# Tuning a nanobody against a SnoaL-like protein

The target is a bacterial protein containing a SnoaL-like domain. Its binding site spans helix, strand and loop, combining tryptophans and alanines with a charged region rich in arginine.

Target sequence: MALTEQKFKTWLSAYGRAWEARDGTAFAKLFADNALYYWTPFAEPKKGPAEIAAAFLAASNGQREIDFGARVLYVQAQLGAAHWSCAFTRARTGRRVHLDGVLVVQFDDGGKALSLREWWHTDER

Starting nanobody: DVQLVESGGGLVQAGGSLRVSCAASGRTEILNAMGWFRQAPGKEREFVAAINFILDSTYYADSVKGRFTISRDSAKNTVYLQMNSLKPEDTAVYYCAATDEFFDRAIYREDDFNYWGQGTQVTVSS

Folding the sequences together gives this model.
Amino acid sequence: MALTEQKFKTWLSAYGRAWEARDGTAFAKLFADNALYYWTPFAEPKKGPAEIAAAFLAASNGQREIDFGARVLYVQAQLGAAHWSCAFTRARTGRRVHLDGVLVVQFDDGGKALSLREWWHTDER
Amino acid sequence: DVQLVESGGGLVQAGGSLRVSCAASGRTEILNAMGWFRQAPGKEREFVAAINFILDSTYYADSVKGRFTISRDSAKNTVYLQMNSLKPEDTAVYYCAATDEFFDRAIYREDDFNYWGQGTQVTVSS
């Protein structure tokens, strides 16, 4: 079944809500059993929902006031690309962090992410 | 929680080398980066080096770049600071530091780190 813009928006909304709630279980459900999640082109991907959720929980540790947004850039076949942003406060220091990036997802037929690649920049005052 | 224990400090002649180690214990799986700070008598504590476990990247203060190398043994939850071409101005207490927060930028501020060791003395004689 081909990906639609609305299905991709729905997946992006679930991704954002899981991050805003720091909900590892909800985050894991977004991914196929054999998913690959590339945070950087230079390191090995996180592999499968359990490892992906663990990495997500580690990276989001101490974040509060999390505000995620995304805008669909492209949908074709099973591939979607989006511009995303996230702002959060580090609980320990009070510093505000802004992330701005692009993600590319390939989906399986069940609407789970099979491959997710991200590129982003950080502004931390 | 997380405990950091430094070792390997001592007295060395100028031009010599020394390796200090920091062993992490406890909930080490939460750690995303570790590094070294130093404090000479009467001076502010200053950044020396850090290694980001998530990005596989290292950062160095300008004053030690090219002379010091930070590395880790993830199996032992230990980081090392290899200090070569030591100078009398490298004399300080060296503190291990760690963070459970994620940074995708250079990590060099004291408030980037929330776990600290007790320090180990390094003395470089002229």

Residues are numbered sequentially along each chain, not by an antibody scheme. The nanobody initially engages mainly through CDR3, which reaches target R90, R92 and W120, while CDR2 meets target W39. All structures and effects described here are predictions from a structural model, unverified by experiment. Each variant is built on and compared with the template, the best design so far.

## 1. D112->V

Binder D112, in CDR3, forms a backbone hydrogen bond with target R92. The predicted effect of D112->V is unfavorable for binding. The model cannot place this variant reliably, leaving the cause unclear, and the template is unchanged.

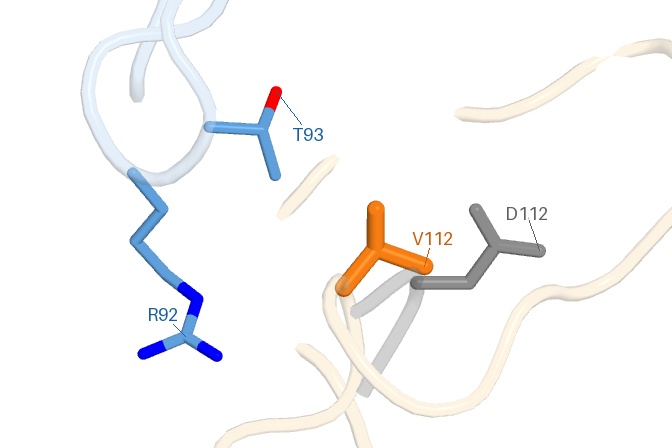
D112->V near target R92 and T93, with the old side chain gray, the new one orange and target residues blue. Here and below, any dashes link polar atoms that lie close in one sampled model; the text follows the consensus of the predictions, so the two can differ.

## 2. F103->W

Binder F103, in CDR3, rests against target R90. If the binder is given F103->W, it will likely bind the target far worse. No dependable structure emerges, but the larger indole may not fit where a single ring lies against the arginine.

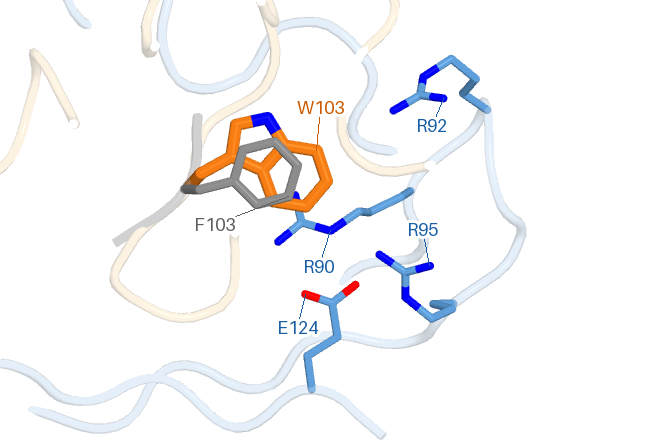
F103->W among target R90, R92, R95 and E124.

## 3. D104->F

Binder D104, in CDR3, touches target W120 and T122 and hydrogen-bonds to both. D104->F yields a binder predicted to grip the target less firmly than the template does. Its placement is uncertain; plausibly, phenylalanine is too bulky here and cannot replace the polar contacts.

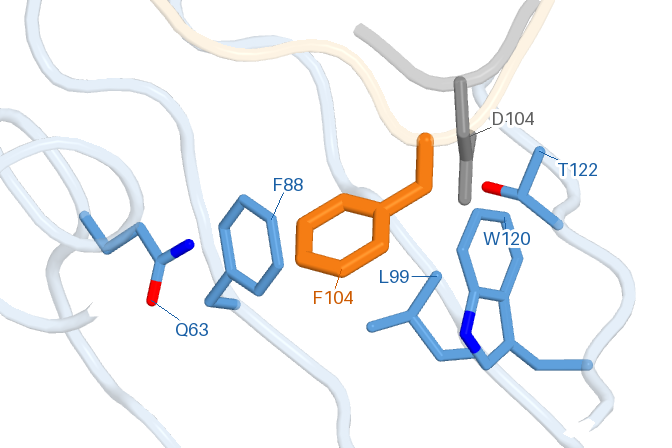
D104->F with target Q63, F88, L99, W120 and T122.

## 4. F103->Y and F113->L

In CDR3, binder F103 lies against target R90, while binder F113 only grazes target R92. If F103->Y and F113->L are made, the binder is expected to bind better.

Y103 retains the contact with target R90, reaches E124 and hydrogen-bonds to R92. Elsewhere, binder D104 loses its hydrogen bond to target W120 and its packing with T122, and binder R105 approaches the similarly charged target R95. The added hydroxyl may help, but neither mutation is tested alone. Both enter the template.

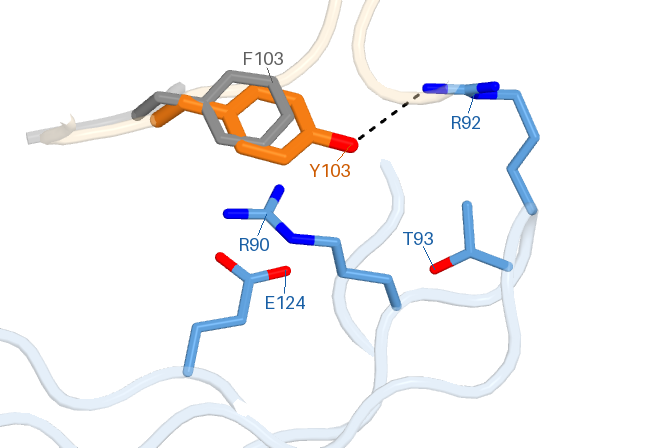
F103->Y beside target R90, R92, T93 and E124.

## 5. Y103->E

Binder Y103 contacts target R90 and E124 and hydrogen-bonds to R92. The computed effect of Y103->E is unfavorable for binding. The geometry is unresolved. Although glutamate could pair with arginine, it removes the ring and may be repelled by target E124.

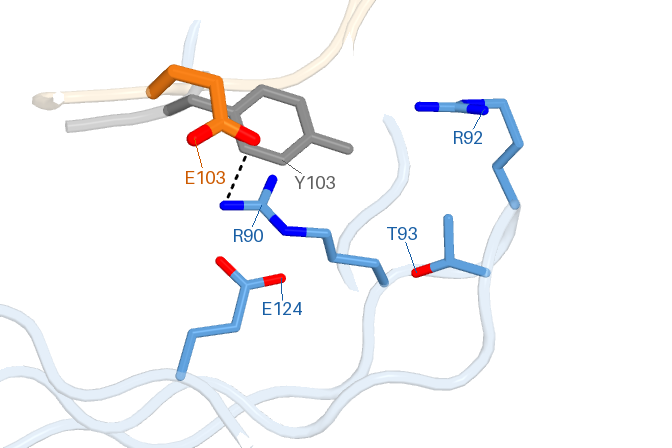
Y103->E beside target R90, R92, T93 and E124.

## 6. D104->E

Binder D104 now simply rests against target W120. Given D104->E, the binder will likely bind about as well as before.

The longer acid forms a salt bridge with target R90, touches L99 and W120, and makes backbone hydrogen bonds with W120 and T122, but nears the negative E124. Among other shifts, binder E101 loses its bridge to target R90, and binder D100 its bond to target N61. Gains and losses appear to cancel, and the template keeps D104.

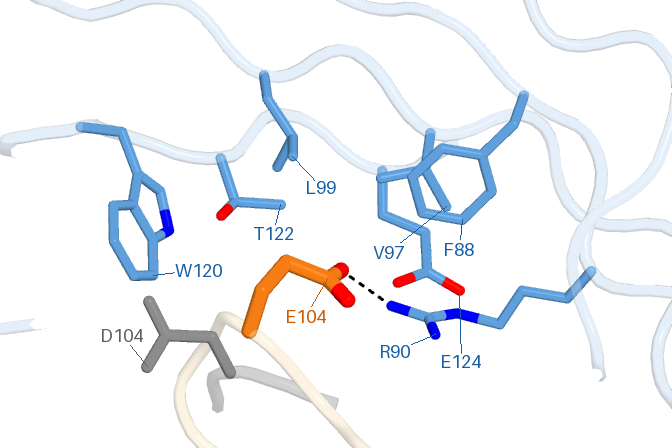
D104->E among target residues including R90, L99, W120, T122 and E124.

## 7. F102->W

Binder F102, in CDR3, nestles against target A59 and W120 and makes a backbone hydrogen bond with R90. F102->W yields a binder expected to hold the target less firmly than the template does. No trustworthy arrangement is found; the space may be too tight for a double ring.

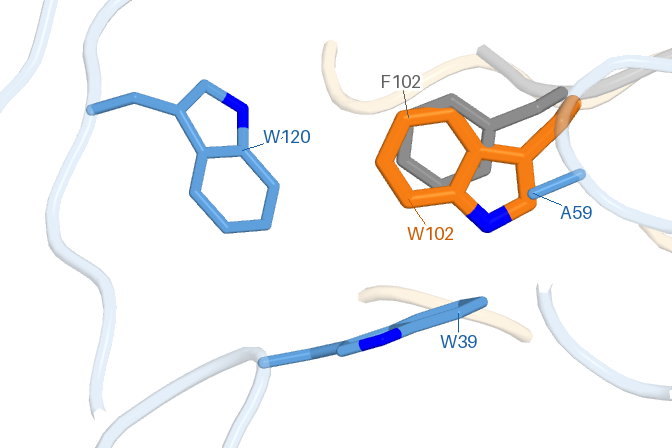
F102->W with target W39, A59 and W120.

## 8. I54->Y

Binder I54, in CDR2, leans on target W39. If I54->Y is made, the binder is predicted to bind far worse. The new contacts are unknown, but a long, hydroxyl-tipped ring may suit this nonpolar patch less than compact isoleucine does.

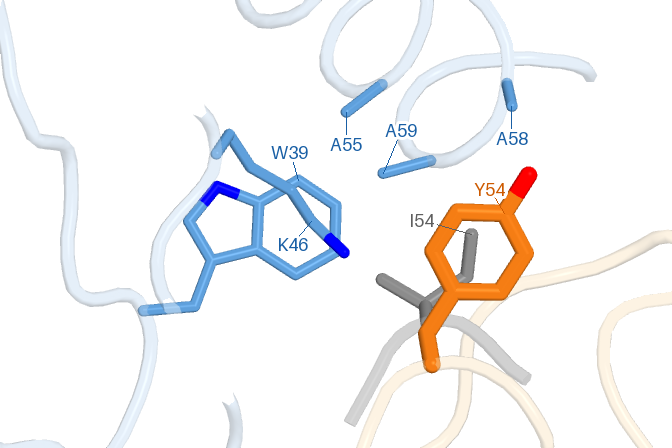
I54->Y near target W39, K46, A55, A58 and A59.

## 9. N32->D

Binder N32, in CDR1, hydrogen-bonds to the backbone of target A58. The modelled effect of N32->D is strongly unfavorable for binding. The model settles on no clear complex. Aspartate keeps the shape but loses the amide donor, possibly leaving a negative charge facing a carbonyl oxygen.

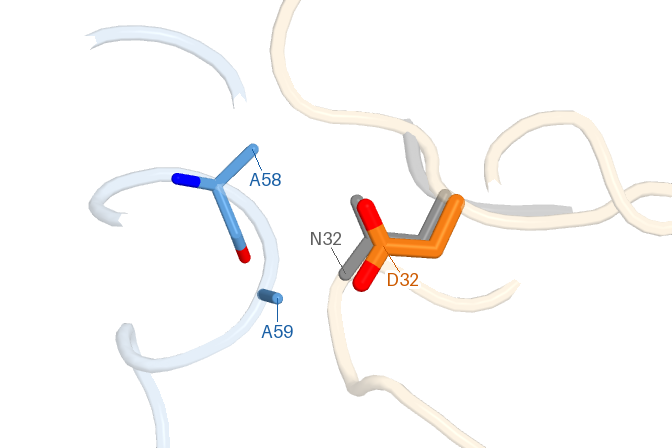
N32->D beside target A58 and A59.

## 10. L55->V and D104->N

Binder L55, in CDR2, and D104, in CDR3, both touch target W120. If the binder is given L55->V and D104->N, it will likely bind much worse. Its position cannot be assigned with confidence, and the shorter hydrophobic side chain, the lost charge or both could be responsible.

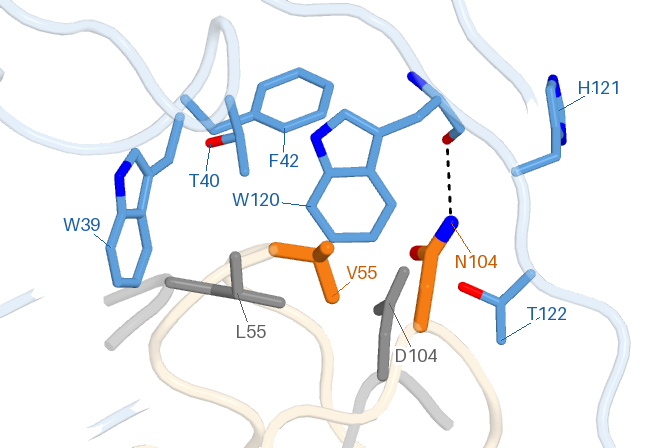
L55->V and D104->N with target residues including W39, W120 and T122.

## 11. N32->A and D112->E

Binder N32 bonds to the backbone of target A58. Binder D112, besides its backbone bond with target R92, now forms a salt bridge with R95 and lies near the negative E124. Combining N32->A with D112->E yields a binder predicted to grip about as firmly as the template.

A32 makes no consistent contact, and E112 keeps both charge interactions but loses the backbone bond. Binder I54 gains contact with target A58 and A59, binder D104 regains its bond to target W120, and binder Y103 loses its bond to target R92. These shifts may offset one another. Neither mutation is retained.

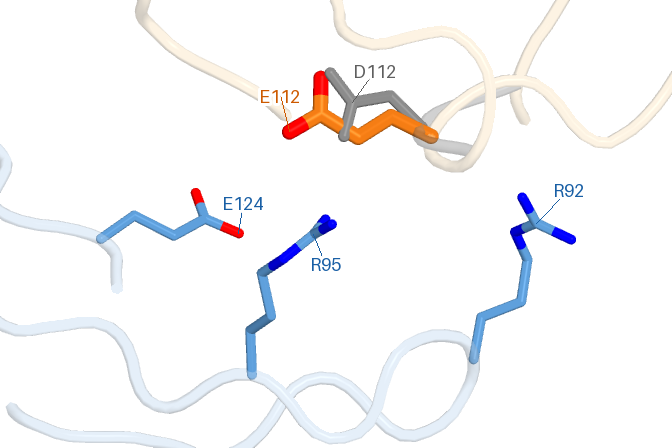
D112->E near target R92, R95 and E124.

## 12. N32->M

Binder N32 still bonds to the backbone of target A58. If N32->M is made, the binder is expected to bind far worse. No reliable complex results. Since alanine is tolerated, at least alongside D112->E, methionine's length may matter more than the missing hydrogen bond.

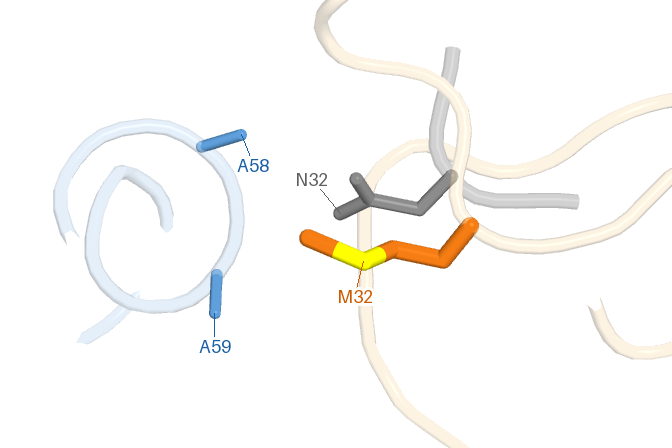
N32->M beside target A58 and A59.

## 13. E101->L

Binder E101, in CDR3, forms salt bridges with target R90 and R92. The predicted effect of E101->L is strongly unfavorable for binding. The resulting interface is uncertain, but leucine cannot balance either arginine's charge, a probable cause.

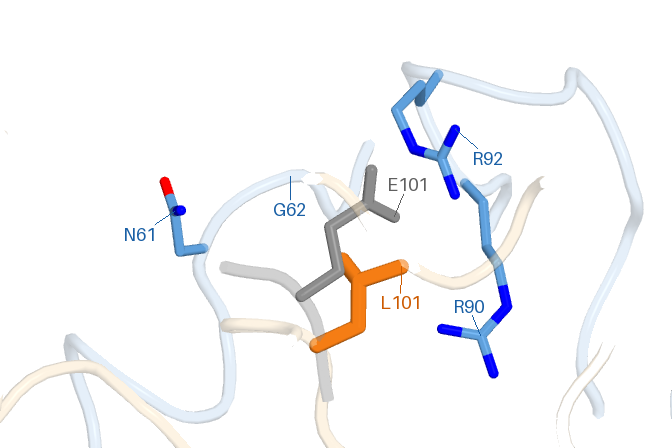
E101->L with target N61, G62, R90 and R92.

## 14. D100->Y

Binder D100, in CDR3, makes a backbone hydrogen bond with target N61. Given D100->Y, the binder will likely bind worse. The model offers no firm placement; a large ring might disturb the loop shape that positions this bond.

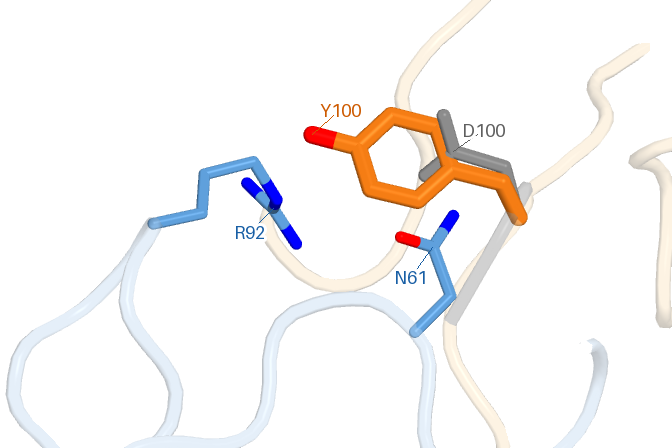
D100->Y near target N61 and R92.

## 15. D100->L

Binder D100 retains its backbone link to target N61 in the template. D100->L yields a binder computed to grip less firmly. Its contacts cannot be established. Together with the tyrosine result, this suggests that aspartate's small size or charge matters even though its contact involves backbone.

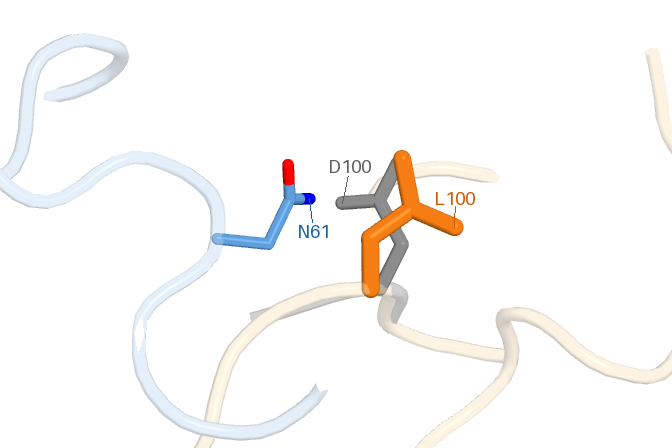
D100->L beside target N61.

## 16. E101->S

Binder E101 pairs with target R90 and R92. If E101->S is made, the binder is predicted to bind far worse. No convincing binding mode appears. Polar serine serves no better than leucine, suggesting that this position needs charge, reach or both.

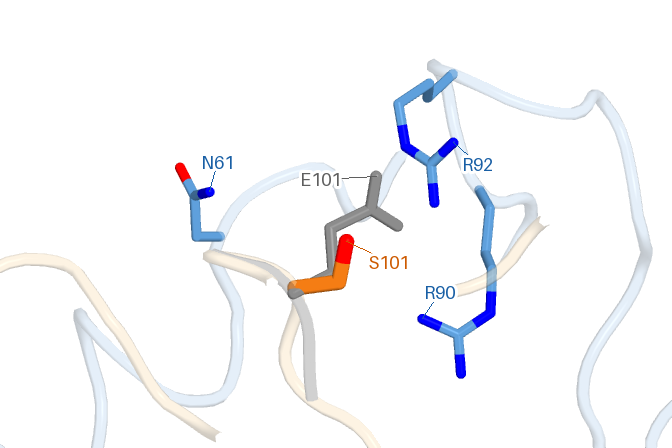
E101->S, overlaid on the template's pose, with target N61, R90 and R92.

## 17. R105->Y

Binder R105, in CDR3, forms a salt bridge with target E124 but sits near the positive R95. The modelled effect of R105->Y is favorable for binding.

Y105 hydrogen-bonds to target E124, probably preserving a useful partner while relieving repulsion from R95. Binder N32 and I54 also gain packing against target A58, and I54 against target A59. The mutation joins the template.

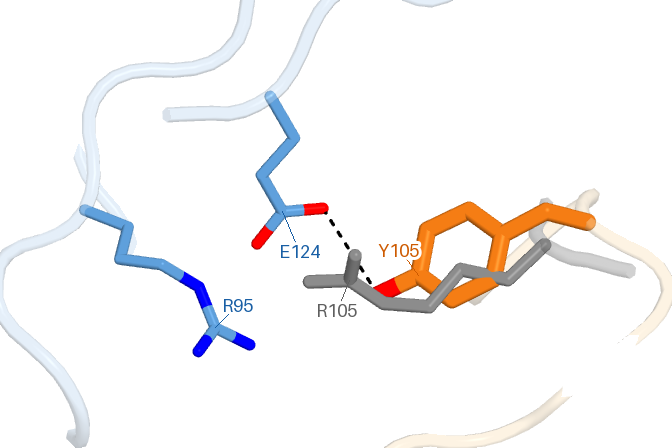
R105->Y with target R95 and E124.

## 18. D112->V

Binder D112 has a backbone bond with target R92, a salt bridge with R95 and a like-charged neighbor in E124. If this template is given D112->V, it will likely bind the target far better.

V112 keeps the backbone bond and sheds both charge interactions. Binder I30 now touches target N61, binder F53 makes a backbone bond with target K46, and binder I54 shifts from target A58 to A55. Binder N32 loses its packing with target A58, and binder E101 its bridge to target R90.

The same mutation is predicted to hurt in variant 1, so context matters. One inference is that removing the acid pays only once it lies near target E124 and binder R105 no longer offsets the charge. V112 is retained.

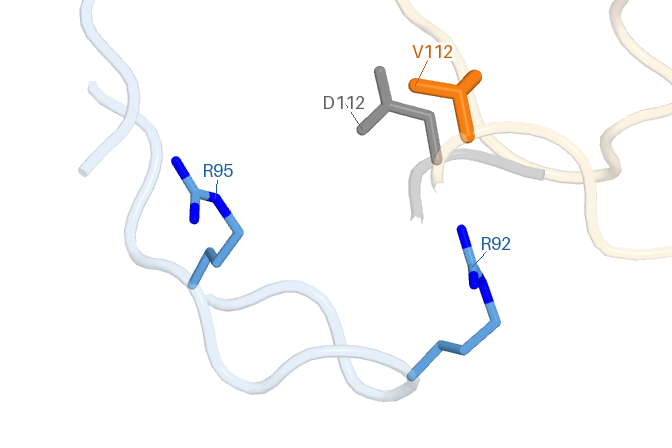
D112->V beside target R92 and R95.

## What the target wants from a binder

The best design carries F103->Y, R105->Y, D112->V and F113->L, all in CDR3. Its interface is modelled with confidence, and it is predicted to bind far better than the starting nanobody.

Final sequence: DVQLVESGGGLVQAGGSLRVSCAASGRTEILNAMGWFRQAPGKEREFVAAINFILDSTYYADSVKGRFTISRDSAKNTVYLQMNSLKPEDTAVYYCAATDEFYDYAIYREDVLNYWGQGTQVTVSS

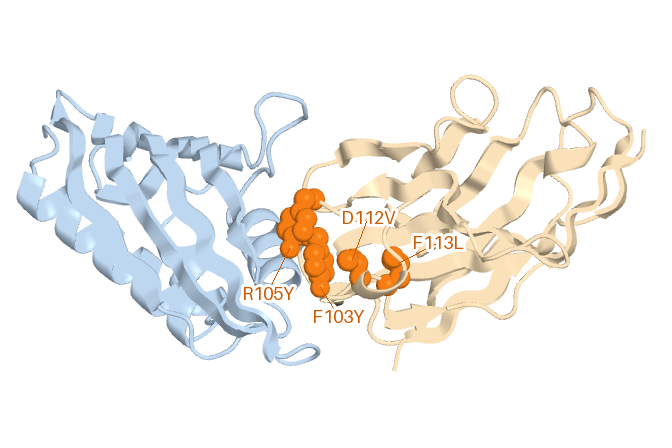
The final complex, with the target pale blue, the binder pale orange and side chains that differ from the start as orange spheres.

On the nonpolar side of the site, the predictions favor moderately sized hydrophobic residues: binder I54 and L55 against target W39, and binder F102 against target W39, A59 and W120. Nearby, they favor a small, uncharged residue at binder position 32, facing target A58.

On the charged side, they favor keeping three binder acids: D100 by target N61, E101 at target R92, and D104 at target W120 and T122, where glutamate also serves. A single aromatic ring suits binder position 103, against target R90. Where target R95 and E124 present opposite charges, neutral residues are preferred: tyrosine at binder position 105 and, with the other retained mutations in place, valine at 112.

The predictions disfavor larger rings at binder positions 54, 102, 103 and 104, bulky neutral residues at 32 or 100, acids at 32 or 103, and loss of the charge at 101.